# A nanobody against an SMI1/KNR4 family protein

A glutamate near the end of the target's chain sits on a helix, within reach of all three binding loops of the starting nanobody. The target is an SMI1/KNR4 family protein from Sulfoacidibacillus ferrooxidans, possibly just one domain of it. All structures and binding effects here are computed, not measured in a laboratory.

Target sequence: MMGGRDDFMEKEQFAKLLGYPSFYQLQNASTYSLLDMDSSYYITPTQQGWVVWCDAEEQMNQTNMVIFSTQREARFYLHALVKELQ

Starting nanobody: QVQLVESGGGLVQAGGSLRLSCAASESPISSYTVGWFRQAPGPEREFVATIFRSDGSTYYRNSVKGRFTISRDNAKNTVYLQMNNMKPEDTAVYYCAALRVRRSRGYLAYVYWGQGTQVTVSS

Co-folded model of the target and the binder:
Amino acid sequence: MMGGRDDFMEKEQFAKLLGYPSFYQLQNASTYSLLDMDSSYYITPTQQGWVVWCDAEEQMNQTNMVIFSTQREARFYLHALVKELQ
Amino acid sequence: QVQLVESGGGLVQAGGSLRLSCAASESPISSYTVGWFRQAPGPEREFVATIFRSDGSTYYRNSVKGRFTISRDNAKNTVYLQMNNMKPEDTAVYYCAALRVRRSRGYLAYVYWGQGTQVTVSS
């Protein structure tokens, strides 16, 4: 019955996992975003640290998000990650 | 398509060390950004470490910094995770995965996964 076959998570469920009441509030809390194509990458402070995540539907899951202790580390990681797109 | 096989898991005492291997076949490991992930009972699979194909730079989750080291040996077509000063909370099945680039869709996803290797840290 439940859609457990997909690797993605509903966007509102993803926001609550990261400690935000809604997806809109999660996006608005982001202190950095990088638009490169059809999807955006975000760096968002959470109680677990600085989370790097992508708003593409098939990317919203724990496997595709990465947590860092500092914003600087998160920004370096995201910059290096998006070089893979070039 | 790259195929990945993890090995090196086992039982270790707290404070001990293990080295995990992620051996690639069908493609050079150097063609991929490779990450290590782990899954303990209950929680979702979580990121541990990544080594980037482009410049060999590395990134780690906070709880493993200074204890774990990811490295790559292109001649052996293998990525390693050296785990030192291990703690009971490191107990998990460890997976390696290779990143696929979807330039036309502007995103990246880890889609080539190994089968996993069990790591158990006893107190």
């Amino acid at each position: 019955m439940m859609g457990g076959r997909d690797d993605f998570m509903e966007k509102e469920q993803f926001a609550k996992l990261l400690g935000y009441p809604s997806f809109y509030q999660l996006q608005n809390a982001s202190t950095y975003s990088l638009l490169d194509m059809d999807s955006s990458y975000y760096i968002t402070p959470t109680q677990q640290g600085w989370v790097v995540w992508c708003d593409a539907e098939e990317q919203m899951n724990q496997t595709n998000m990465v947590i860092f202790s500092t914003q600087r580390e998160a920004r370096f990681y995201l910059h290096a990650l998006v070089k893979e797109l070039q | 398509q790259v195929q990945l096989v993890e090995s090196g898991g086992g039982l270790v005492q707290a404070g001990g060390s293990l080295r995990l291997s992620c051996a690639a076949s069908e493609s050079p490991i150097s063609s991929y950004t490779v990450g290590w992930f782990r899954q303990a009972p209950g929680p979702e699979r979580e990121f541990v470490a990544t080594i980037f194909r482009s410049d060999g730079s590395t990134y780690y989750r906070n709880s493993v910094k200074g204890r774990f080291t990811i490295s790559r040996d292109n001649a052996k077509n293998t990525v390693y995770l050296q785990m030192n000063n291990m703690k009971p909370e490191d107990t998990a099945v460890y997976y390696c995965a290779a990143l696929r680039v979807r330039r036309s869709r502007g995103y990246l996803a880890y889609v080539y996964w190994g089968q996993g290797t069990q790591v158990t840290v006893s107190s």

Numbering is sequential along each chain and follows no antibody scheme. The glutamate is target Glu84, and the same helix carries Phe76, Tyr77, Ala80, Leu81 and Leu85. Every mutation is in the binder, and each variant is compared with the parent sequence, the best design so far.

## CDR3 and CDR1 along the helix

Variant 1. Binder Arg103 hydrogen-bonds to the backbone of target Glu84, Leu85 and Gln86. Binder Leu108 packs against target Leu81, Glu84 and Leu85, while binder Tyr110 grazes target Asn64 and Tyr77. What do R103Y, L108N and Y110R do together?

Prediction: The variant comes out behind, with no reliable binding pose. Losing arginine's hydrogen-bond donors or placing polar asparagine against leucines could be responsible, but the effects cannot be separated.

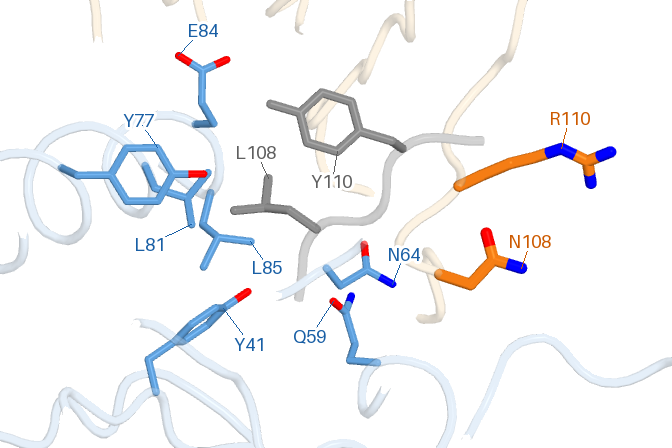
L108N and Y110R laid onto the parent's pose near target Tyr77, Leu81 and Leu85, with old side chains gray, new ones orange and target residues blue. Here and below, any dashes link polar atoms that lie close in one sampled model; the text follows the consensus of the predictions, so the two can differ.

Variant 2. How does Y110F fare, removing only the hydroxyl from the ring that grazes target Asn64 and Tyr77?

Prediction: The modelled interface holds level, and the parent stays. Binder Phe110 packs against target Leu81, but binder Tyr107 loses its hydrogen bond to target Glu58, so gains and losses may cancel.

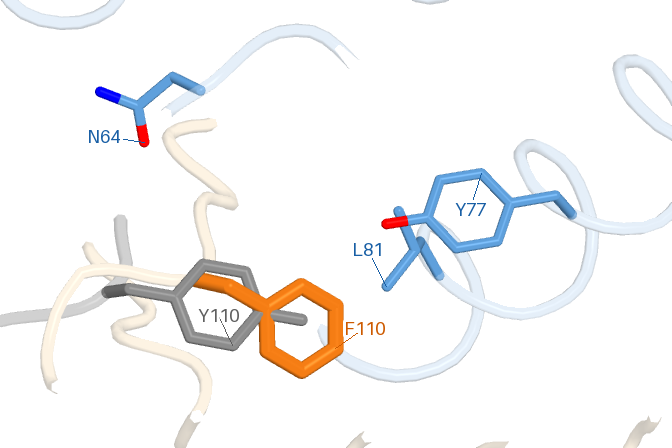
Y110F with target Asn64, Tyr77 and Leu81.

Variant 3. Binder Thr33, in CDR1, hydrogen-bonds to target Glu84. What happens when T33S removes its methyl group?

Prediction: The effect is positive, and T33S joins the parent sequence. Serine keeps the hydrogen bond. The smaller side chain may position its hydroxyl more freely, though the contacts show no clear cause.

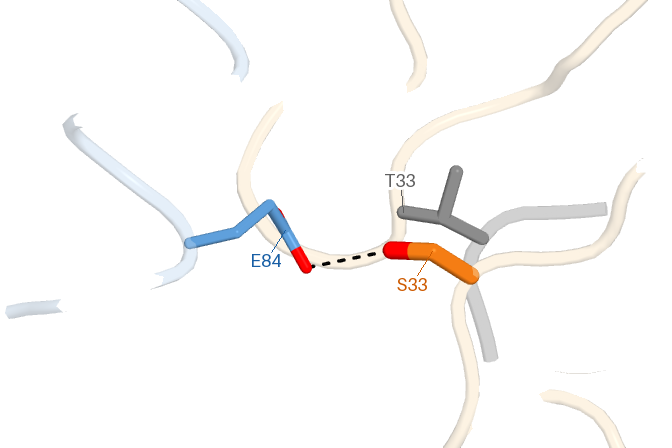
T33S with target Glu84.

## The middle of CDR3 and the CDR2 loop

Variant 4. Binder Gly106 lies loosely against target Met37, Ser39, Tyr41 and Leu85. What follows from G106W?

Prediction: The variant falls far behind, and no dependable pose emerges. The loop may struggle to accommodate a large ring in this particular parent, but there are no contacts to confirm that.

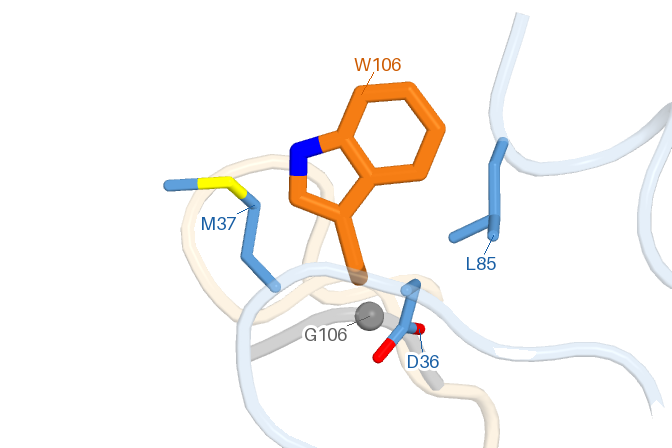
G106W with target Asp36, Met37 and Leu85.

Variant 5. Binder Tyr59 covers target Phe68, Phe76, Tyr77 and Ala80. Binder Val101 rests on target Leu85, and binder Arg105 brushes target Asp38 and Ser39. What is the effect of Y59E, V101Y and R105L?

Prediction: It is strongly negative, leaving the binder's placement uncertain. A carboxylate suits an aromatic patch poorly, although either of the other mutations could contribute.

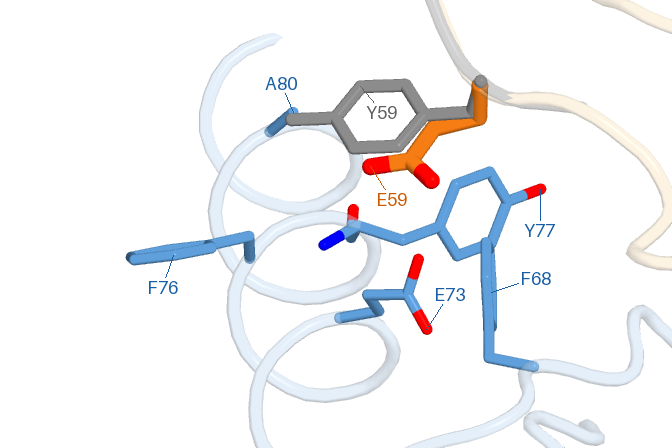
Y59E laid onto the parent's pose, with target Phe68, Glu73, Phe76, Tyr77 and Ala80.

Variant 6. Binder Ser104 makes only glancing contact with target Asp38. How does S104D change things?

Prediction: The modelled interface improves, and S104D is carried forward. Binder Asp104 remains peripheral, while framework Asn62 gains hydrogen bonds to the backbone of target Gln48 and Ile67. Binder Arg53 loses its salt bridge to target Glu84. The benefit seems indirect, perhaps a shift in how the nanobody sits.

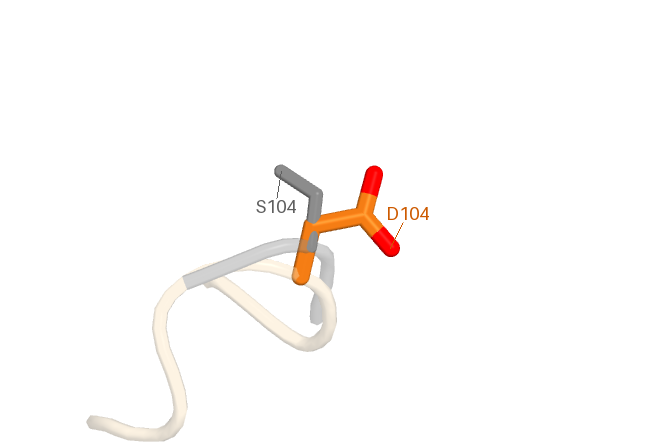
S104D, with no target residue close enough to be drawn.

Variant 7. Binder Ser54 hydrogen-bonds to target Glu84 through both backbone and side chain. Binder Gly106 lies loosely near target Tyr41 and Leu85, and binder Ala109 has no lasting contact. What do S54R, G106W and A109W produce?

Prediction: The interface deteriorates sharply, with no trustworthy pose. The added bulk may crowd CDR3, but no single mutation can be blamed.

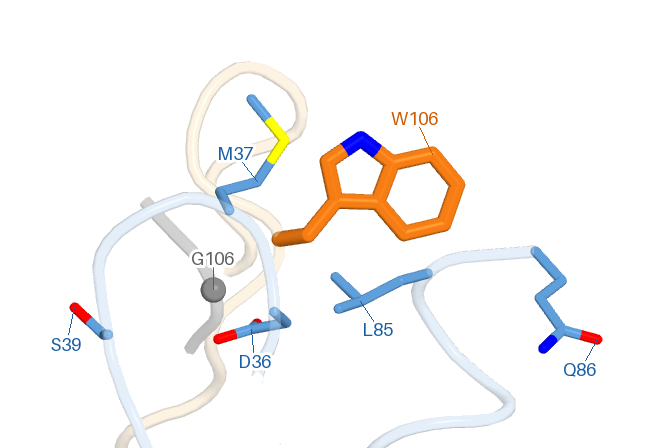
G106W with target Asp36, Met37, Ser39, Leu85 and Gln86.

Variant 8. Binder Tyr107 lies against target Tyr41, Cys54, Ala56, Glu58 and Gln59, hydrogen-bonding to Glu58. Binder Leu108 meets target Leu81, Glu84 and Leu85, and binder Ser57 skims target Ala80. How do S57D, Y107N and L108I fare?

Prediction: They come out far behind, without a settled pose. Asparagine cannot cover a tyrosine's surface, and isoleucine branches closer to the backbone than leucine. Either could spoil the fit, as could the new charge.

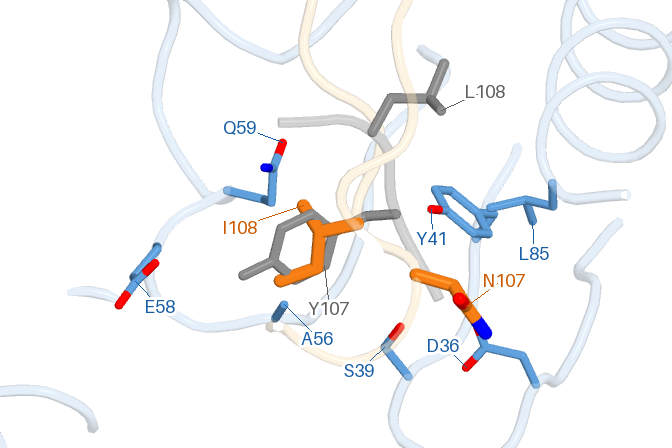
Y107N and L108I with target Tyr41, Ala56, Glu58, Gln59 and Leu85.

Variant 9. Binder Ser54 hydrogen-bonds to target Glu84, binder Leu99 has no steady partner, and binder Gly106 grazes target Met37, Ser39, Tyr41 and Leu85. What comes of S54R, L99A and G106W?

Prediction: This combination is expected to boost binding greatly and becomes the parent sequence. Binder Trp106 packs against target Leu34, Asp36, Tyr41, Val82 and Leu85. Binder Arg54 keeps the backbone bond to target Glu84 and reaches the backbone of target Lys83. Binder Ala99 makes no steady contact, yet the earlier Trp106 variants both had Leu99, so trimming it may let CDR3 settle differently.

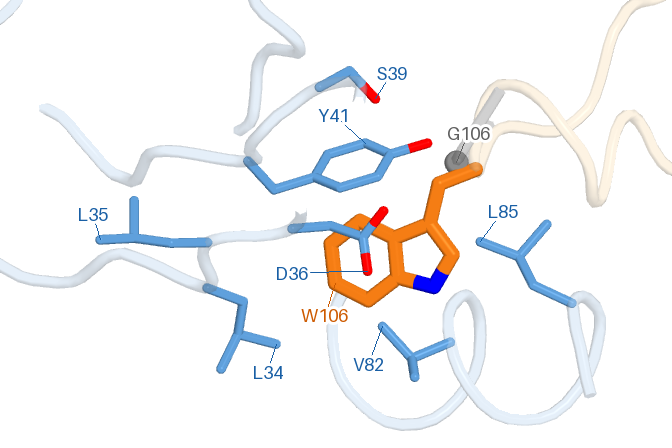
G106W with target Leu34, Asp36, Tyr41, Val82 and Leu85.

Variant 10. Binder Trp106 now occupies the largely nonpolar patch around target Leu34, Tyr41, Val82 and Leu85. What does the reversion W106G do?

Prediction: The result is about the same, and Trp106 stays. The ring's packing disappears, but binder Arg105, Tyr107 and Leu108 gain contacts with target Ser39 or Tyr41, which may compensate. Tryptophan is therefore not needed to sustain the predicted gain.

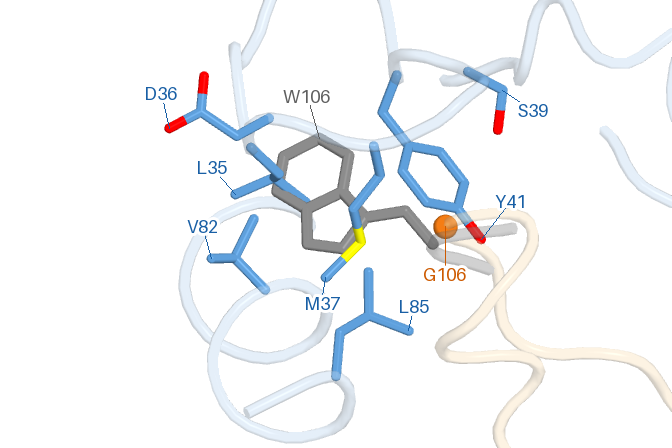
W106G with target Met37, Ser39, Tyr41 and Leu85.

Variant 11. Binder Arg103 hydrogen-bonds to the backbone of target Leu85 and Gln86. Binder Arg105 forms a salt bridge with target Glu58, and binder Tyr110 brushes target Asn64. What follows from R103L, R105Q and Y110L?

Prediction: The effect is heavily negative, and the pose becomes unreliable. Removing both positive charges plausibly matters beside acidic residues and the end of a helix, though neither loss is tested alone.

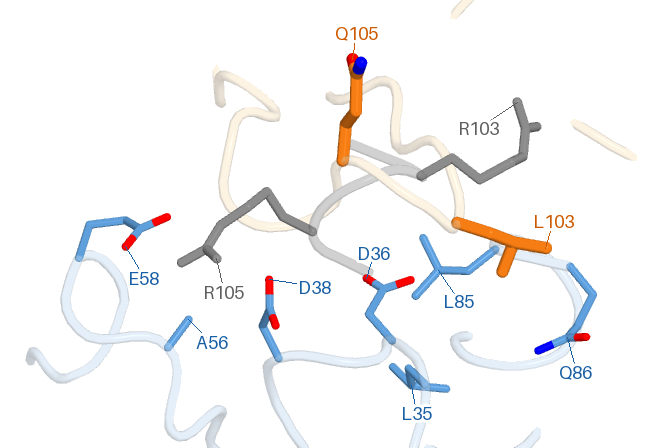
R105Q and R103L with target Asp36, Asp38, Glu58, Leu85 and Gln86.

## CDR2 against the helix face

Variant 12. Binder Tyr59 spans target Phe68, Phe76, Tyr77 and Ala80. What happens with Y59R?

Prediction: Computed binding diminishes greatly. Binder Arg59 still packs on target Phe76 and Tyr77 and hydrogen-bonds to the Phe76 backbone, but it misses Phe68 and Ala80. Binder Asn62 also loses its bonds to target Gln48 and Ile67. A flexible, charged chain seems a poor substitute for a flat ring.

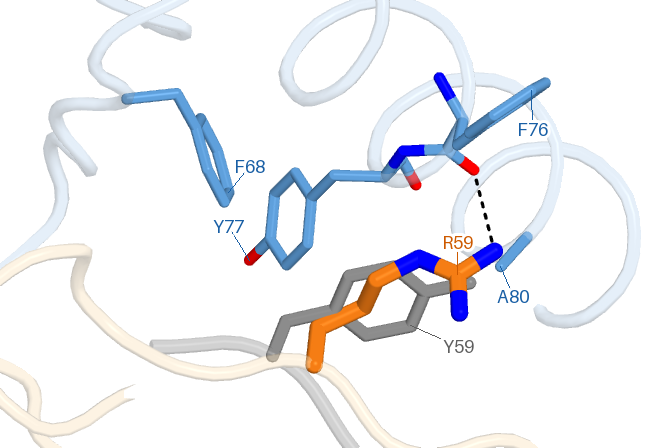
Y59R with target Phe68, Phe76, Tyr77 and Ala80.

Variant 13. What about Y59I, which puts a nonpolar, branched side chain on that same patch?

Prediction: This too lands far behind. Binder Ile59 packs only against target Phe76 and Tyr77, and binder Asn62 again loses contacts. Hydrophobicity alone appears insufficient, since both replacements lack the ring's breadth.

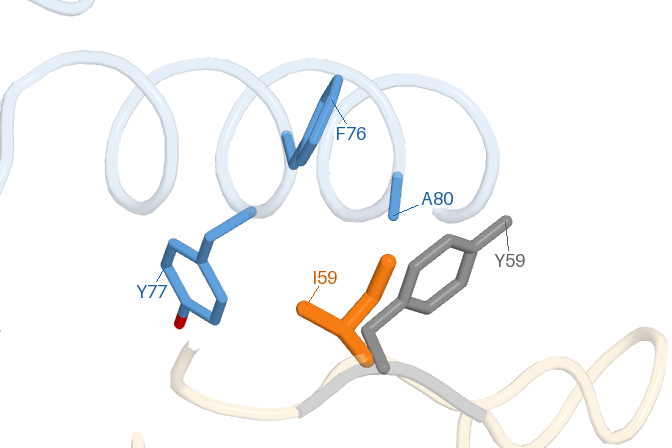
Y59I with target Phe76, Tyr77 and Ala80, the old binder laid onto the new pose.

Variant 14. Binder Arg54 hydrogen-bonds to the backbone of target Lys83, and its own backbone bonds to target Glu84. How does the reversion R54S compare?

Prediction: The two are essentially tied, so Arg54 stays. Serine trades the bond to target Lys83 for a side-chain bond to Glu84. With Arg54 and Trp106 each dispensable, L99A becomes the likeliest source of the gain in variant 9, although it is never tried alone.

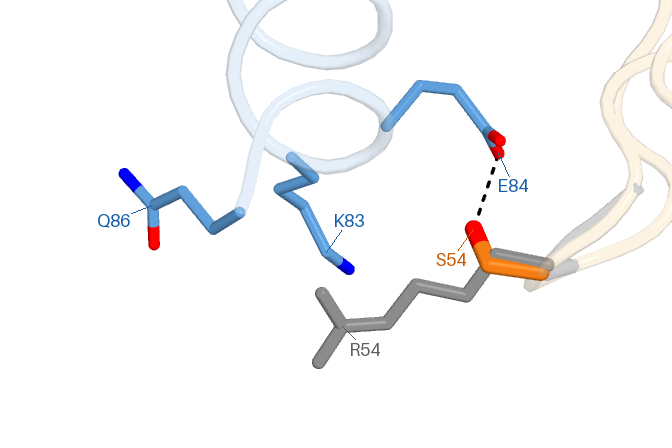
R54S with target Lys83, Glu84 and Gln86.

Variant 15. Binder Ser57 only skims target Ala80. What is the effect of S57W?

Prediction: The modelled interface deteriorates badly. Binder Trp57 makes no more contact than serine, so its bulk earns nothing. It may disturb CDR2, but the contacts do not explain so large a loss.

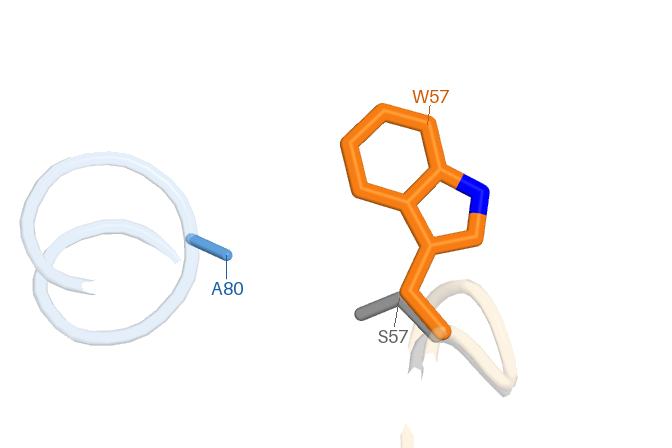
S57W with target Ala80.

## The loops around target Glu84 and Leu85

Variant 16. Binder Arg54 bonds to target Lys83 and Glu84, binder Asp104 grazes target Asp38, and binder Trp106 covers the patch by target Tyr41 and Leu85. What do R54K, D104E and W106Q do?

Prediction: The net effect is neutral, and the parent stays. Binder Lys54 keeps arginine's bonds and adds one to the backbone of target Gln86. Binder Glu104 has no steady contact, and binder Gln106 touches lightly. Binder Tyr107 and Leu108 engage target Tyr41 as in variant 10, again perhaps offsetting the missing ring.

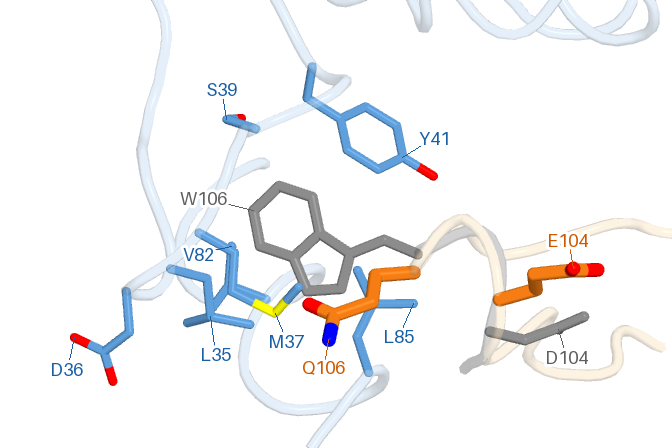
W106Q and D104E with target Leu35, Met37, Tyr41 and Leu85.

Variant 17. Binder Phe52 packs against target Tyr77, Ala80, Leu81 and Glu84. The backbone of binder Arg53 bonds to target Glu84, and binder Asp104 brushes target Asp38. How do F52H, R53Y and D104Q fare?

Prediction: They fall far behind, with no credible pose. Smaller, more polar histidine may suit the helix face poorly, but the other mutations cloud that inference.

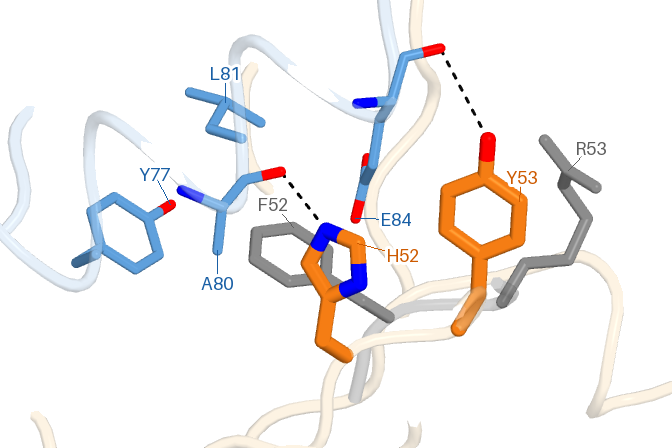
F52H and R53Y with target Tyr77, Ala80, Leu81 and Glu84.

Variant 18. Binder Ser33 bonds to target Glu84, binder Arg103 to the backbone of target Leu85 and Gln86, and binder Leu108 packs on target Leu81, Glu84 and Leu85. What follows from S33Y, R103Y and L108G?

Prediction: The effect is severely negative, and the binder cannot be placed with confidence. The tyrosines may disrupt the hydrogen bonds, while glycine leaves no side chain to cover the target's leucines.

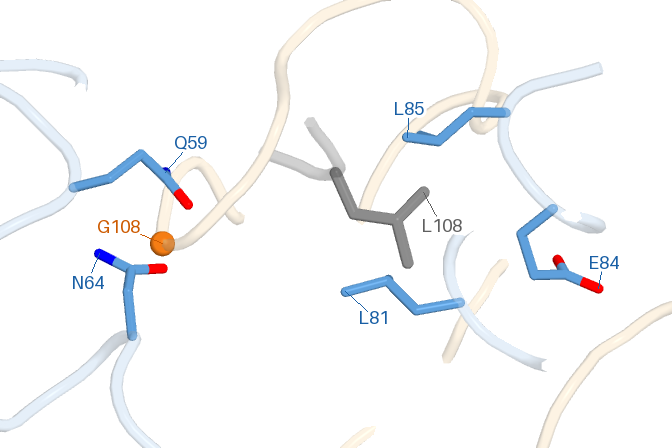
L108G laid onto the parent's pose, with target Leu81, Glu84 and Leu85.

Variant 19. Binder Arg53 hydrogen-bonds to target Glu84 through its backbone. What does R53I do?

Prediction: The variant comes out behind and is set aside. Binder Ile53 keeps that bond, so the contacts offer little explanation. Arginine's charge may help near target Glu84 even without a steady salt bridge.

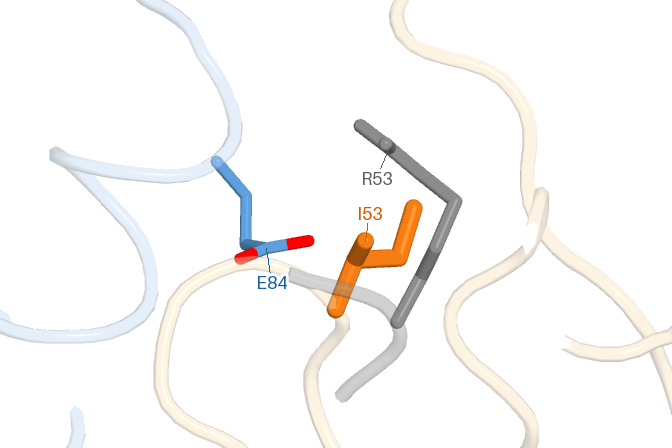
R53I with target Glu84.

## What the target wants

The best design is variant 9, carrying T33S, S54R, L99A, S104D and G106W. It comes out far ahead of the start in the prediction, with a confidently modelled interface.

Final nanobody: QVQLVESGGGLVQAGGSLRLSCAASESPISSYSVGWFRQAPGPEREFVATIFRRDGSTYYRNSVKGRFTISRDNAKNTVYLQMNNMKPEDTAVYYCAAARVRRDRWYLAYVYWGQGTQVTVSS

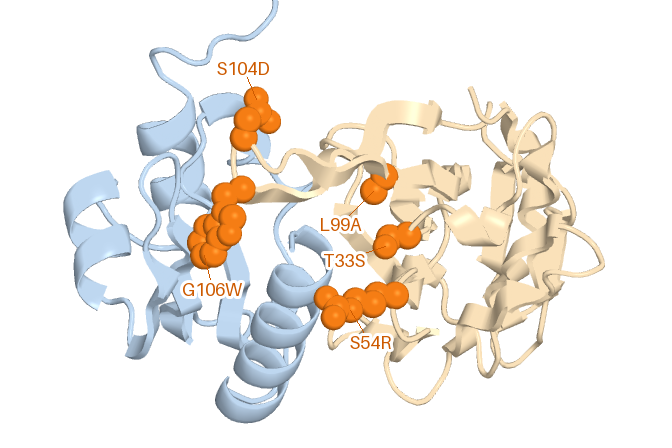
The whole final complex, with the target pale blue, the binder pale orange and side chains that differ from the start as orange spheres.

The predictions favor surrounding target Glu84 with hydrogen-bond donors: a small hydroxyl at binder position 33 and the backbone of positions 53 and 54, with arginine preferred to isoleucine at 53. The nonpolar helix face calls for a broad aromatic ring at binder position 59. Binder Phe52 and Leu108 also cover that face, Arg103 holds the helix end, and Arg105 and Tyr107 engage target Glu58. These appear worth keeping, though they are only changed in combinations. The binder's framework adds backbone bonds from Arg45 and Asn62 to target Thr63 and Ile67, and a salt bridge from Lys65 to target Glu73.

Binder positions 54 and 106 tolerate several side chains in the design with Ala99, and aspartate is favored over serine at 104 despite little direct contact. The predictions argue against losing the ring at 59, adding tryptophan at 57, combining Trp106 with Leu99, or stripping several contact residues from CDR3 at once.